The target was proline--tRNA ligase from Nitrosopumilales, possibly just one domain of it.

Target sequence: MHVDKRNQLTPGFKFHDWELRGIPLRVELGPKDIAKQKVVLVKRHSRQKIDVPLDKLENEVVSVLDTIQKELFEAAKKLLSQMTLKVSDYDQFKSKIEEGGFFEAHWCGNQKCEEKIKEETGADIRVIPFDSKNSDGKCIFCKSQSVSNVILARGY

Starting minibinder: GDDRSYNLYVFPNGSLVVVDEDTGEIVAILLDKDGNPWVQLQVDDYTLEVFALPNRSIRIDVRKNQ

In silico complex, binder last:
Amino acid sequence: MHVDKRNQLTPGFKFHDWELRGIPLRVELGPKDIAKQKVVLVKRHSRQKIDVPLDKLENEVVSVLDTIQKELFEAAKKLLSQMTLKVSDYDQFKSKIEEGGFFEAHWCGNQKCEEKIKEETGADIRVIPFDSKNSDGKCIFCKSQSVSNVILARGY
Amino acid sequence: GDDRSYNLYVFPNGSLVVVDEDTGEIVAILLDKDGNPWVQLQVDDYTLEVFALPNRSIRIDVRKNQ
Repeated sequence: MHVDKRNQLTPGFKFHDWELRGIPLRVELGPKDIAKQKVVLVKRHSRQKIDVPLDKLENEVVSVLDTIQKELFEAAKKLLSQMTLKVSDYDQFKSKIEEGGFFEAHWCGNQKCEEKIKEETGADIRVIPFDSKNSDGKCIFCKSQSVSNVILARGY
Repeated sequence: GDDRSYNLYVFPNGSLVVVDEDTGEIVAILLDKDGNPWVQLQVDDYTLEVFALPNRSIRIDVRKNQ
């Protein structure tokens, strides 16, 4: 059994605002809301406020935490899509990867091509998206039939 | 609401940190794994009992002070 010292903090200890900024959900307890038998849930990422009656709180907290997880996943997925450049020309890829970033390309599935791309550019296959099965294009490196779209990026 | 006395910060694992809004001080840390830990808070004329429940949930029982 391992015990984290932070779990043993005594009353009177203060967090700085920045330490609390990463917390996904806050529940506000105020006298006017308590008099009305409710509290306010605040989602950090969207700043959405939700009035919740106390008798619904147990279920609503769980539901909101699940919703937050889904919303954060979709936001990350959208950001990745916005930051990813599609490439089909290996020389173009080599030029652009010097500036960094994420690149979507076709790959034949051959480890030799993966190894050569890493040797020549430093880029690895970072993600093979779950729905990436694709035979409509040609490998970025060898031009053989693609079996997958992949995301390439340097790991440094 | 507009006139807050406390904030409960809900960590991903269901632990709670209870912060006094006026002073910024932590008044309680409720660890989800220790069997429904709870804290008593005073908000205006009300006594609140705040429970960290299994499955990352929360119960708050409220009674008006006499």

Every structure and outcome here was computed, with the effect of each sequence change inferred from a predicted complex rather than measured.

The first mutant had glutamate in place of the binder's Tyr9, alanine in place of Ser57 and valine in place of Ile58. Tyr9 had lain against target Leu20, Ile23 and Arg26, Ser57 had hydrogen-bonded to the backbone of target Glu58, and Ile58 had touched target Leu57 and Val61. It ranked far worse than the starting design, which remained the incumbent. No reliable complex emerged. A charge in a largely greasy site was a plausible cause, though the swaps could not be separated.

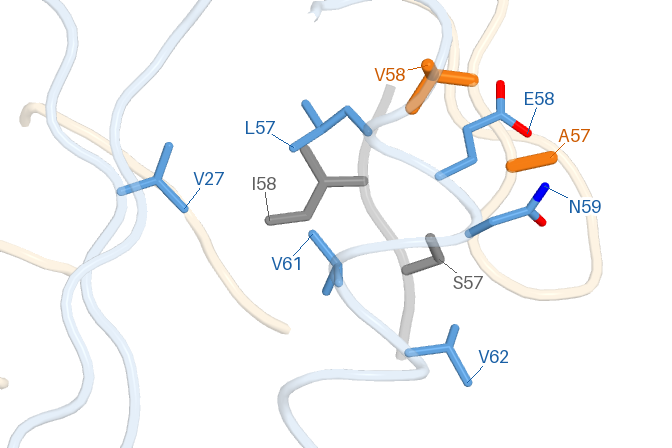
Valine and alanine in place of Ile58 and Ser57, overlaid on the earlier pose near target Leu57, Glu58 and Val61, with old side chains gray, new ones orange and target residues blue. Here and below, any dashes link polar atoms that lie close in one sampled model; some don't hold up in repeat predictions, and the text doesn't count them.

The next mutant put aspartate in place of Phe11, a first-strand residue resting on target Ile23. By the model, it was far less likely to bind, and it was dropped. Its placement on the target was uncertain, perhaps because this design depended on the ring's hydrophobic contact.

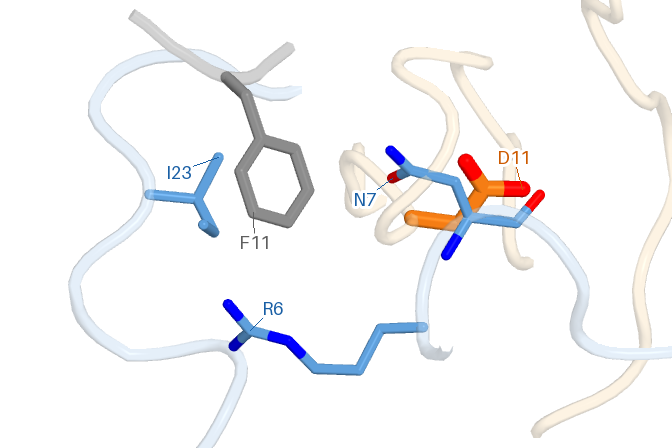
Aspartate in place of Phe11, overlaid on the earlier pose near target Arg6, Asn7 and Ile23.

Then came phenylalanine in place of Pro12, glycine in place of Asn55 and valine in place of Ile58. The loop proline had touched target Pro24, Asn55 had grazed target Val62, and Ile58 had met target Leu57 and Val61. This mutant ranked better and became the incumbent, carrying all three swaps forward. Phe12 kept Pro24 and also reached Ile68, Gln69 and Leu72 on a target helix. Gly55 remained marginal, while Val58 gave up Leu57, kept Val61 and made a backbone hydrogen bond with target Glu58. The ring's wider hydrophobic coverage was an attractive explanation, but this mutant alone could not establish it.

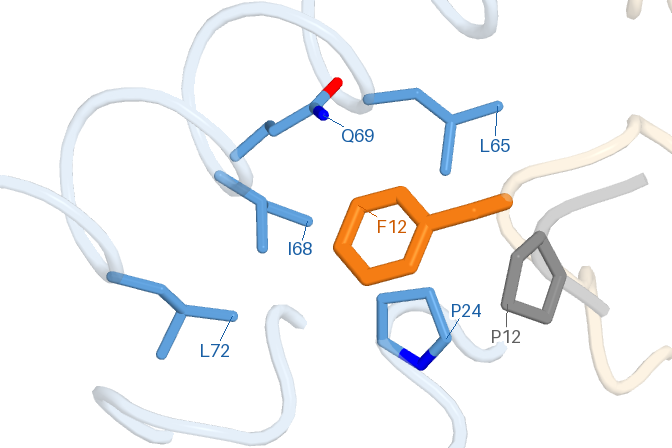
Phenylalanine in place of Pro12, with target Pro24, Leu65, Ile68, Gln69 and Leu72.

Leucine in place of Phe12 changed only the residue bridging target Pro24 and that helix. The mutant ranked worse and was set aside. Leucine touched just Pro24, and binder Glu25 also lost contact with target Lys14. Hydrophobicity alone was apparently insufficient at position 12, where the ring's size and shape seemed to let it reach the helix.

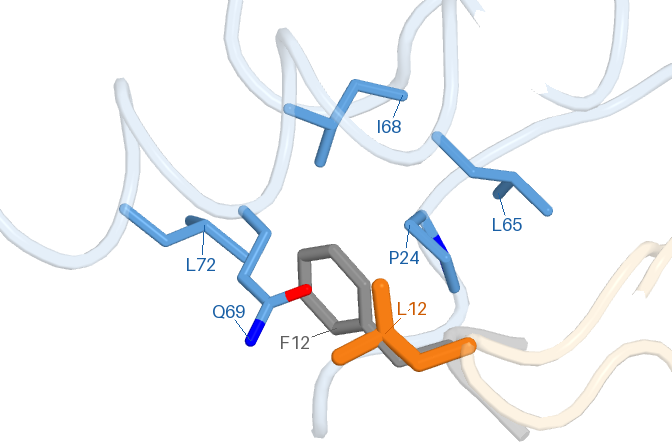
Leucine in place of Phe12, with target Pro24, Ile68, Gln69 and Leu72.

Another mutant combined arginine in place of Phe12 with isoleucine in place of both Val17 and Val58. Besides the ring's bridge, this involved the valines' contacts with target Phe15 and Val61, respectively. The model judged it less likely to bind than the incumbent. Both isoleucines preserved the old contacts, but arginine touched only Pro24, and binder Val10 lost target Leu65. As with leucine, losing the helix was the likeliest cost.

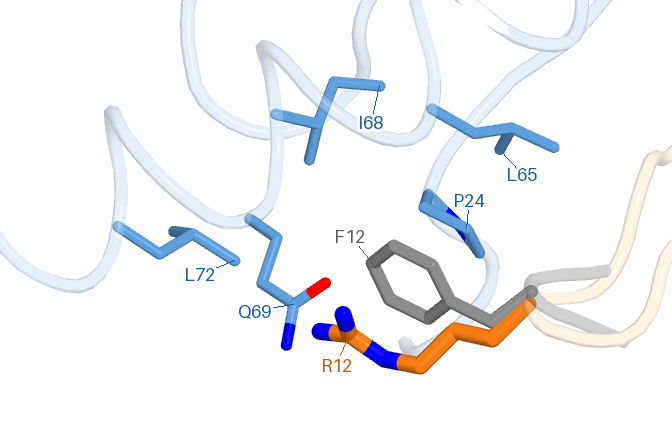
Arginine in place of Phe12, with target Pro24, Ile68, Gln69 and Leu72.

Valine in place of Leu53 shortened a fifth-strand side chain that leaned on target Glu58. The ranking hardly moved, so the incumbent stayed. Valine still reached Glu58, while other contacts along that helix were traded, some gained and some lost. The extra length of leucine seemed dispensable.

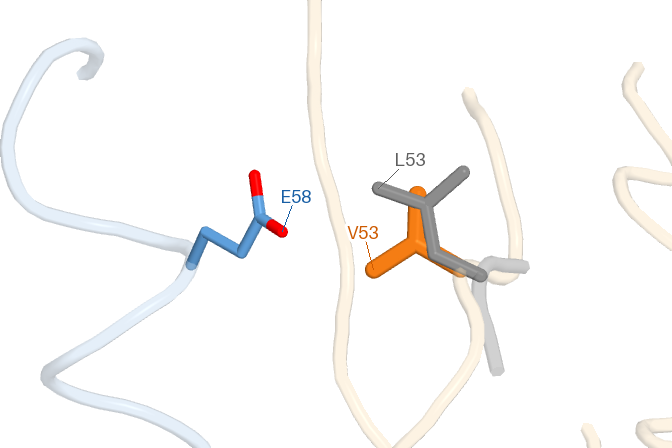
Valine in place of Leu53, beside target Glu58.

Next were leucine in place of Asn7, arginine in place of Leu48 and valine in place of Ile60. Asn7 had touched target Arg26, Leu48 had met target Leu29 and Ile34, and Ile60 had nestled among target Leu29, Leu54 and Leu57. This mutant ranked far worse and was discarded. The model could not settle on a complex. Adding a charge to that hydrophobic cluster while trimming its packing may have been responsible, although no swap was tested alone.

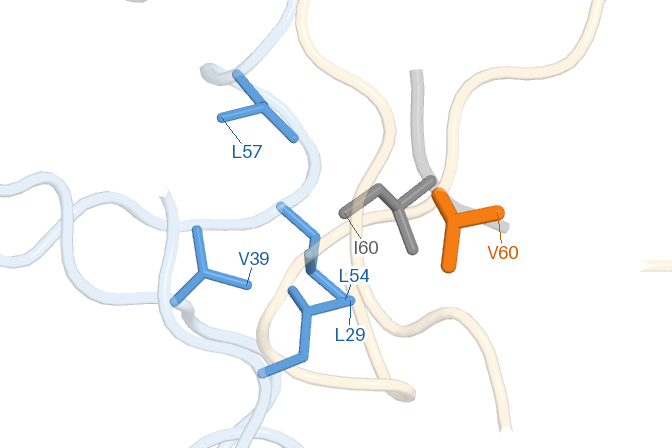
Valine in place of Ile60, overlaid on the earlier pose near target Leu29, Val39, Leu54 and Leu57.

The following mutant had lysine in place of Ala28, serine in place of Leu48 and tyrosine in place of the binder's Val62. Ala28 had no consistent partner, Leu48 had covered target Leu29 and Ile34, and Val62 had touched target Ile34 and Leu54. It was about as likely to bind, by the model, and was not adopted. Lys28 found no lasting contact and Ser48 only brushed Leu29, but Tyr62 kept valine's partners and added target Leu29 and Gln37. Amid small shifts in nearby contacts, the larger ring may have made up for the missing leucine.

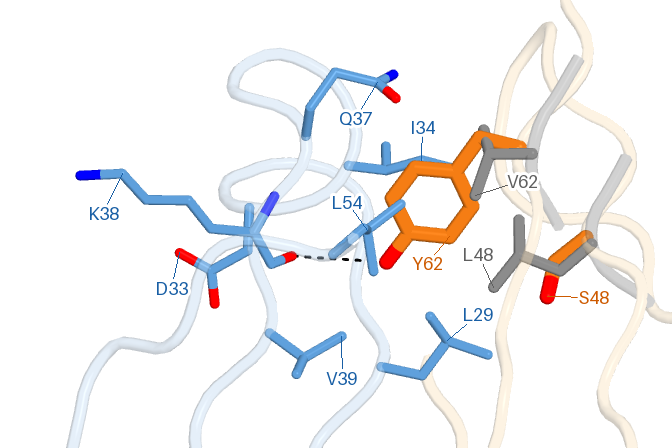
Tyrosine and serine in place of Val62 and Leu48, with target Leu29, Ile34, Gln37 and Leu54.

Serine in place of Leu41 altered a fourth-strand residue that scarcely touched target Leu29. The mutant fell far below the incumbent in the ranking. It had no dependable docked position, and so faint a contact did not explain that. Leu41 may instead have supported the binder's own fold.

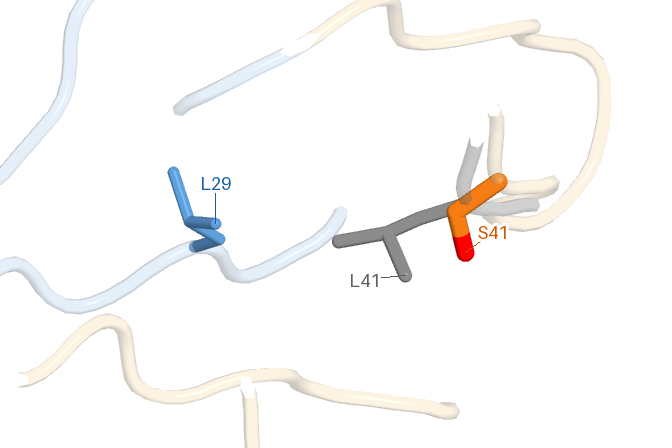
Serine in place of Leu41, near target Leu29.

Then came proline in place of Gly35, threonine in place of Trp38 and arginine in place of the binder's Val62. Gly35 had no regular partner, Trp38 had touched target Val3, and Val62 had met target Ile34 and Leu54. The ranking was essentially unchanged, and so was the incumbent. Neither Pro35 nor Thr38 held a contact. Arg62 kept valine's partners, added target Gln37 and hydrogen-bonded to the backbone of target Ile34 and Ala35. Position 62 seemed to accept long side chains that could pack with their carbon atoms and still accommodate a polar tip.

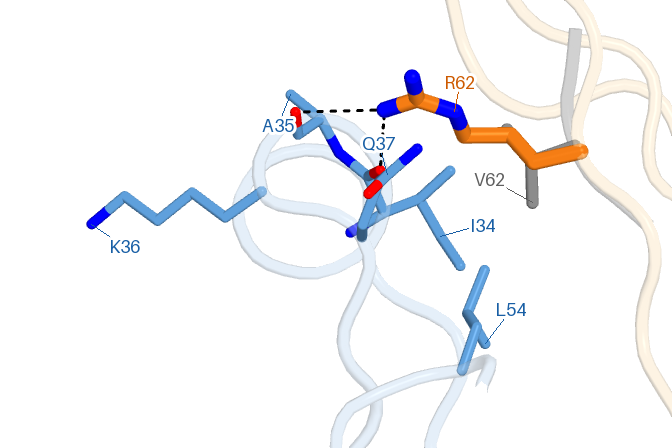
Arginine in place of Val62, with target Ile34, Ala35, Gln37 and Leu54.

A further mutant put phenylalanine in place of both Leu8 and Leu48, and methionine in place of Pro37. Leu8 had paired its backbone with target Val27 and touched Val27 and Leu29, Leu48 had met target Leu29 and Ile34, and Pro37 had grazed target Asp4. By the model, binding was far less likely, and the swaps were dropped. Both rings kept the leucines' contacts, and Met37 held none. Despite some gains elsewhere, binder Tyr6, Asp44 and Tyr46 lost their packing against target Leu29, Pro31 and Ala35, respectively. Those same losses had been tolerated in the mutant with Tyr62, so the contacts did not explain the drop. Crowding around Leu29 was one possibility.

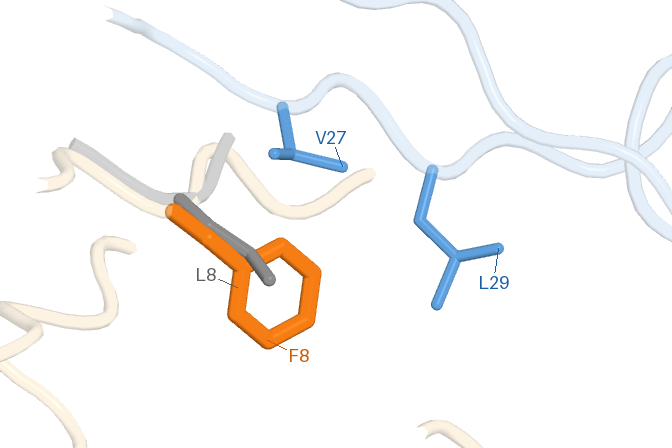
Phenylalanine in place of Leu8, with target Val27 and Leu29.

Tyrosine in place of Asn7, lysine in place of Tyr9 and tyrosine in place of Ser57 arrived together. Asn7 had touched target Arg26, Tyr9 had covered target Leu20, Ile23 and Arg26, and Ser57 had bonded to the backbone of target Glu58. The mutant ranked far worse, leaving the incumbent in place. No trustworthy complex was predicted. Lysine removed a ring and put positive charge near Arg26, which was suspect, but either new tyrosine could also have contributed.

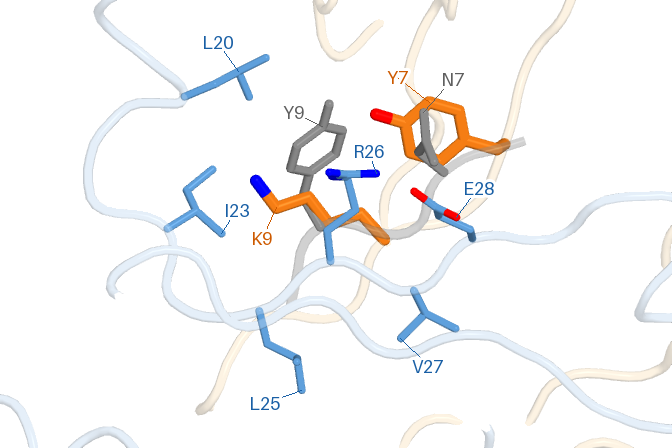
Lysine and tyrosine in place of Tyr9 and Asn7, overlaid on the earlier pose near target Leu20, Ile23 and Arg26.

Tyrosine in place of Glu25 changed a loop residue lying against target Gly12 and Lys14. This mutant ranked level with the incumbent and was not kept. Tyrosine touched the same residues, suggesting that a negative charge beside Lys14 mattered little and that a ring added nothing useful.

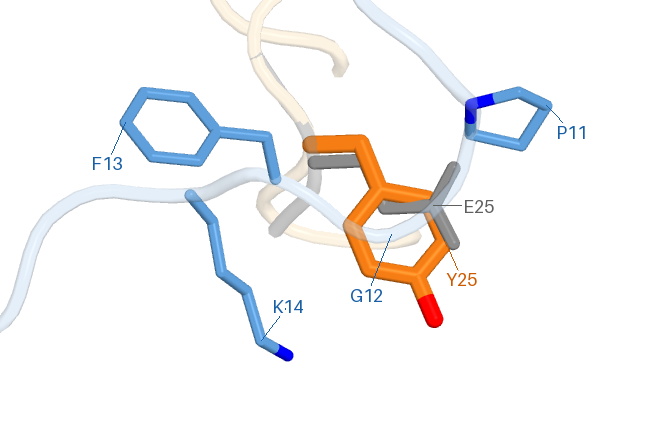
Tyrosine in place of Glu25, with target Gly12, Phe13 and Lys14.

Aspartate in place of Phe11 was then tried on the incumbent that carried Phe12, again removing the ring that rested on target Ile23. This time the model found the mutant more likely to bind, and it became the incumbent. Asp11 only skimmed target Ile23, Pro24 and Leu65. Binder Tyr9 exchanged target Leu20 for Phe15 and Trp18, binder Val19 gained Phe15, and binder Val10 lost Leu65. Perhaps Phe12 now anchored this end of the strand, so that removing its bulky neighbor let Tyr9 settle among the target's aromatic residues. The same swap had given opposite outcomes in two backgrounds.

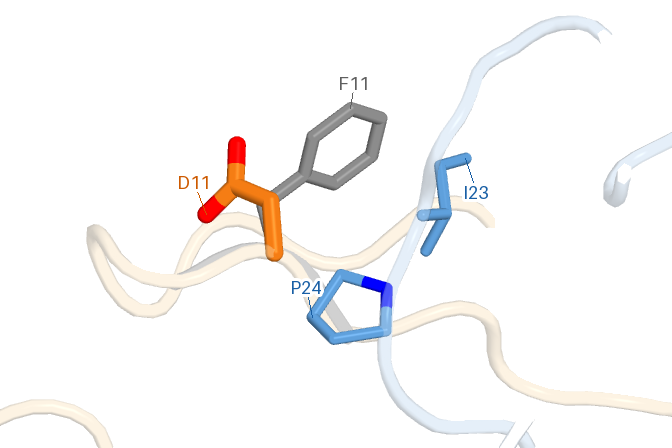
Aspartate in place of Phe11, with target Ile23 and Pro24.

The next mutant had asparagine in place of both Phe12 and the binder's Val27, and leucine in place of Tyr46. Phe12 had spanned target Pro24, Leu65, Ile68, Gln69 and Leu72, Val27 had grazed target Leu9, and Tyr46 had covered target Ile34 and Ala35. It ranked far worse and was abandoned. The model gave it no convincing placement. That fitted the earlier losses of Phe12, though the other swaps may have shared the blame.

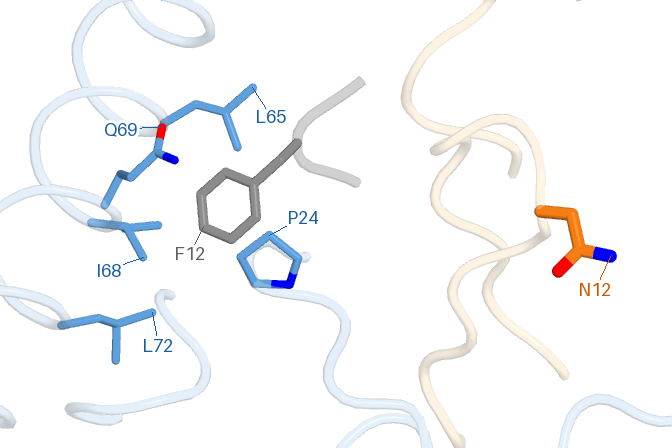
Asparagine in place of Phe12, overlaid on the earlier pose near target Pro24, Leu65, Ile68, Gln69 and Leu72.

Glutamine in place of Tyr9 changed only the residue now touching target Phe15, Trp18, Ile23 and Arg26. The mutant was far less likely to bind, by the model, and the incumbent stood. No credible complex formed in the prediction. Since even a neutral replacement fared badly, the missing aromatic surface offered a common explanation for the glutamate, lysine and glutamine mutants.

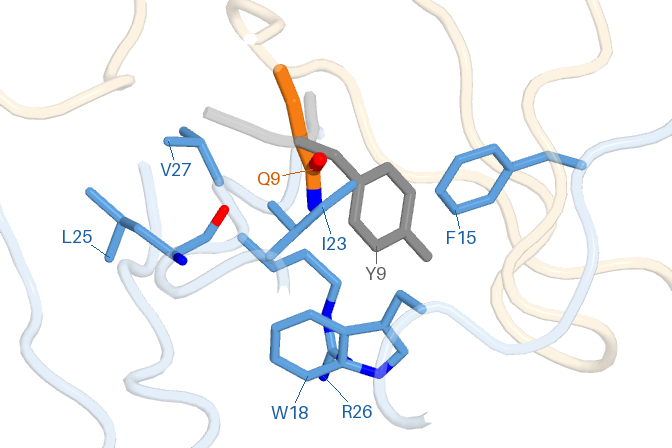
Glutamine in place of Tyr9, overlaid on the earlier pose near target Phe15, Trp18, Ile23 and Arg26.

Another combination put alanine in place of Val10, aspartate in place of Arg56 and arginine in place of Ile60. Val10 had paired with and packed against target Leu25, Arg56 had touched target Leu65 and formed a salt bridge with Asp66, and Ile60 had sat among target Leu29, Leu54 and Leu57. It ranked far below the incumbent and was dropped. Its docking was unresolved. Reduced packing, repulsion from Asp66 and a charge among leucines were all plausible causes.

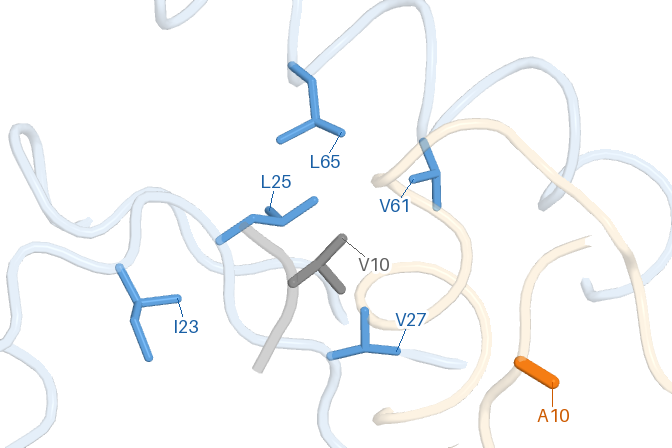
Alanine in place of Val10, overlaid on the earlier pose near target Leu25, Val27 and Leu65.

Glycine in place of Asp44 removed a loop side chain that rested on target Pro31. The model saw no real difference, and the incumbent stayed. Glycine barely reached Pro31, while binder Val43 picked up target Gly30 and binder Glu25 regained target Gly12. The aspartate's contact was apparently peripheral.

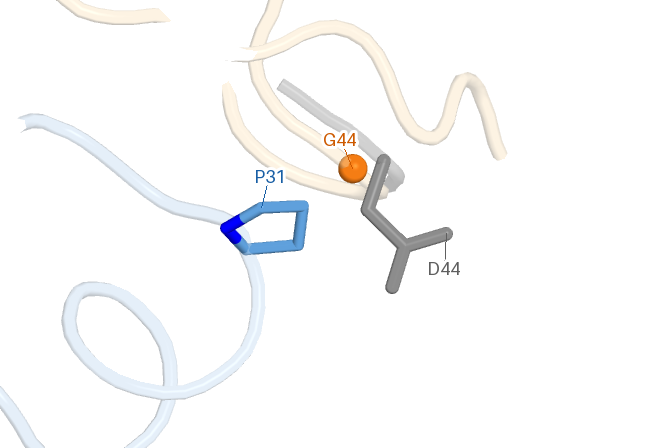
Glycine in place of Asp44, beside target Pro31.

The best design overall carried aspartate in place of Phe11, phenylalanine in place of Pro12, glycine in place of Asn55 and valine in place of Ile58. It ranked far better than the start, with a confidently predicted interface.

Final sequence: GDDRSYNLYVDFNGSLVVVDEDTGEIVAILLDKDGNPWVQLQVDDYTLEVFALPGRSVRIDVRKNQ

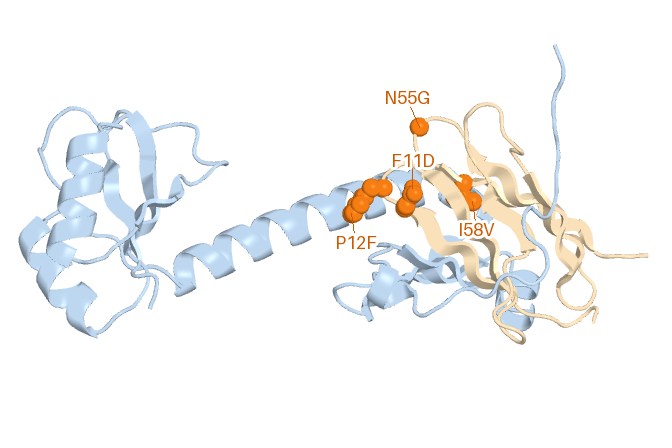
The final complex, with the target pale blue, the binder pale orange and side chains that differ from the start as orange spheres.

What the predictions favored was a binder strand pairing with the target's, through the backbones of binder Tyr6, Leu8 and Val10 against target Leu29, Val27 and Leu25. The clearest side-chain preferences were aromatic: tyrosine at binder position 9, against target Phe15, Trp18, Ile23 and Arg26, and phenylalanine at 12, bridging target Pro24 and the helix from Leu65 to Leu72. Aspartate at 11 was favored only in the background containing Phe12. On weaker evidence from combined swaps, the predictions also favored keeping aliphatic residues at binder positions 8, 10 and 60, and Arg56 opposite target Asp66. Binder positions 25, 44, 53 and 62 tolerated the changes tried. The things to avoid were losing either key ring, making Leu41 small and polar despite its slight contact, and, more tentatively, pushing charge or extra bulk at positions 8, 48 and 60 into the hydrophobic cluster around target Leu29.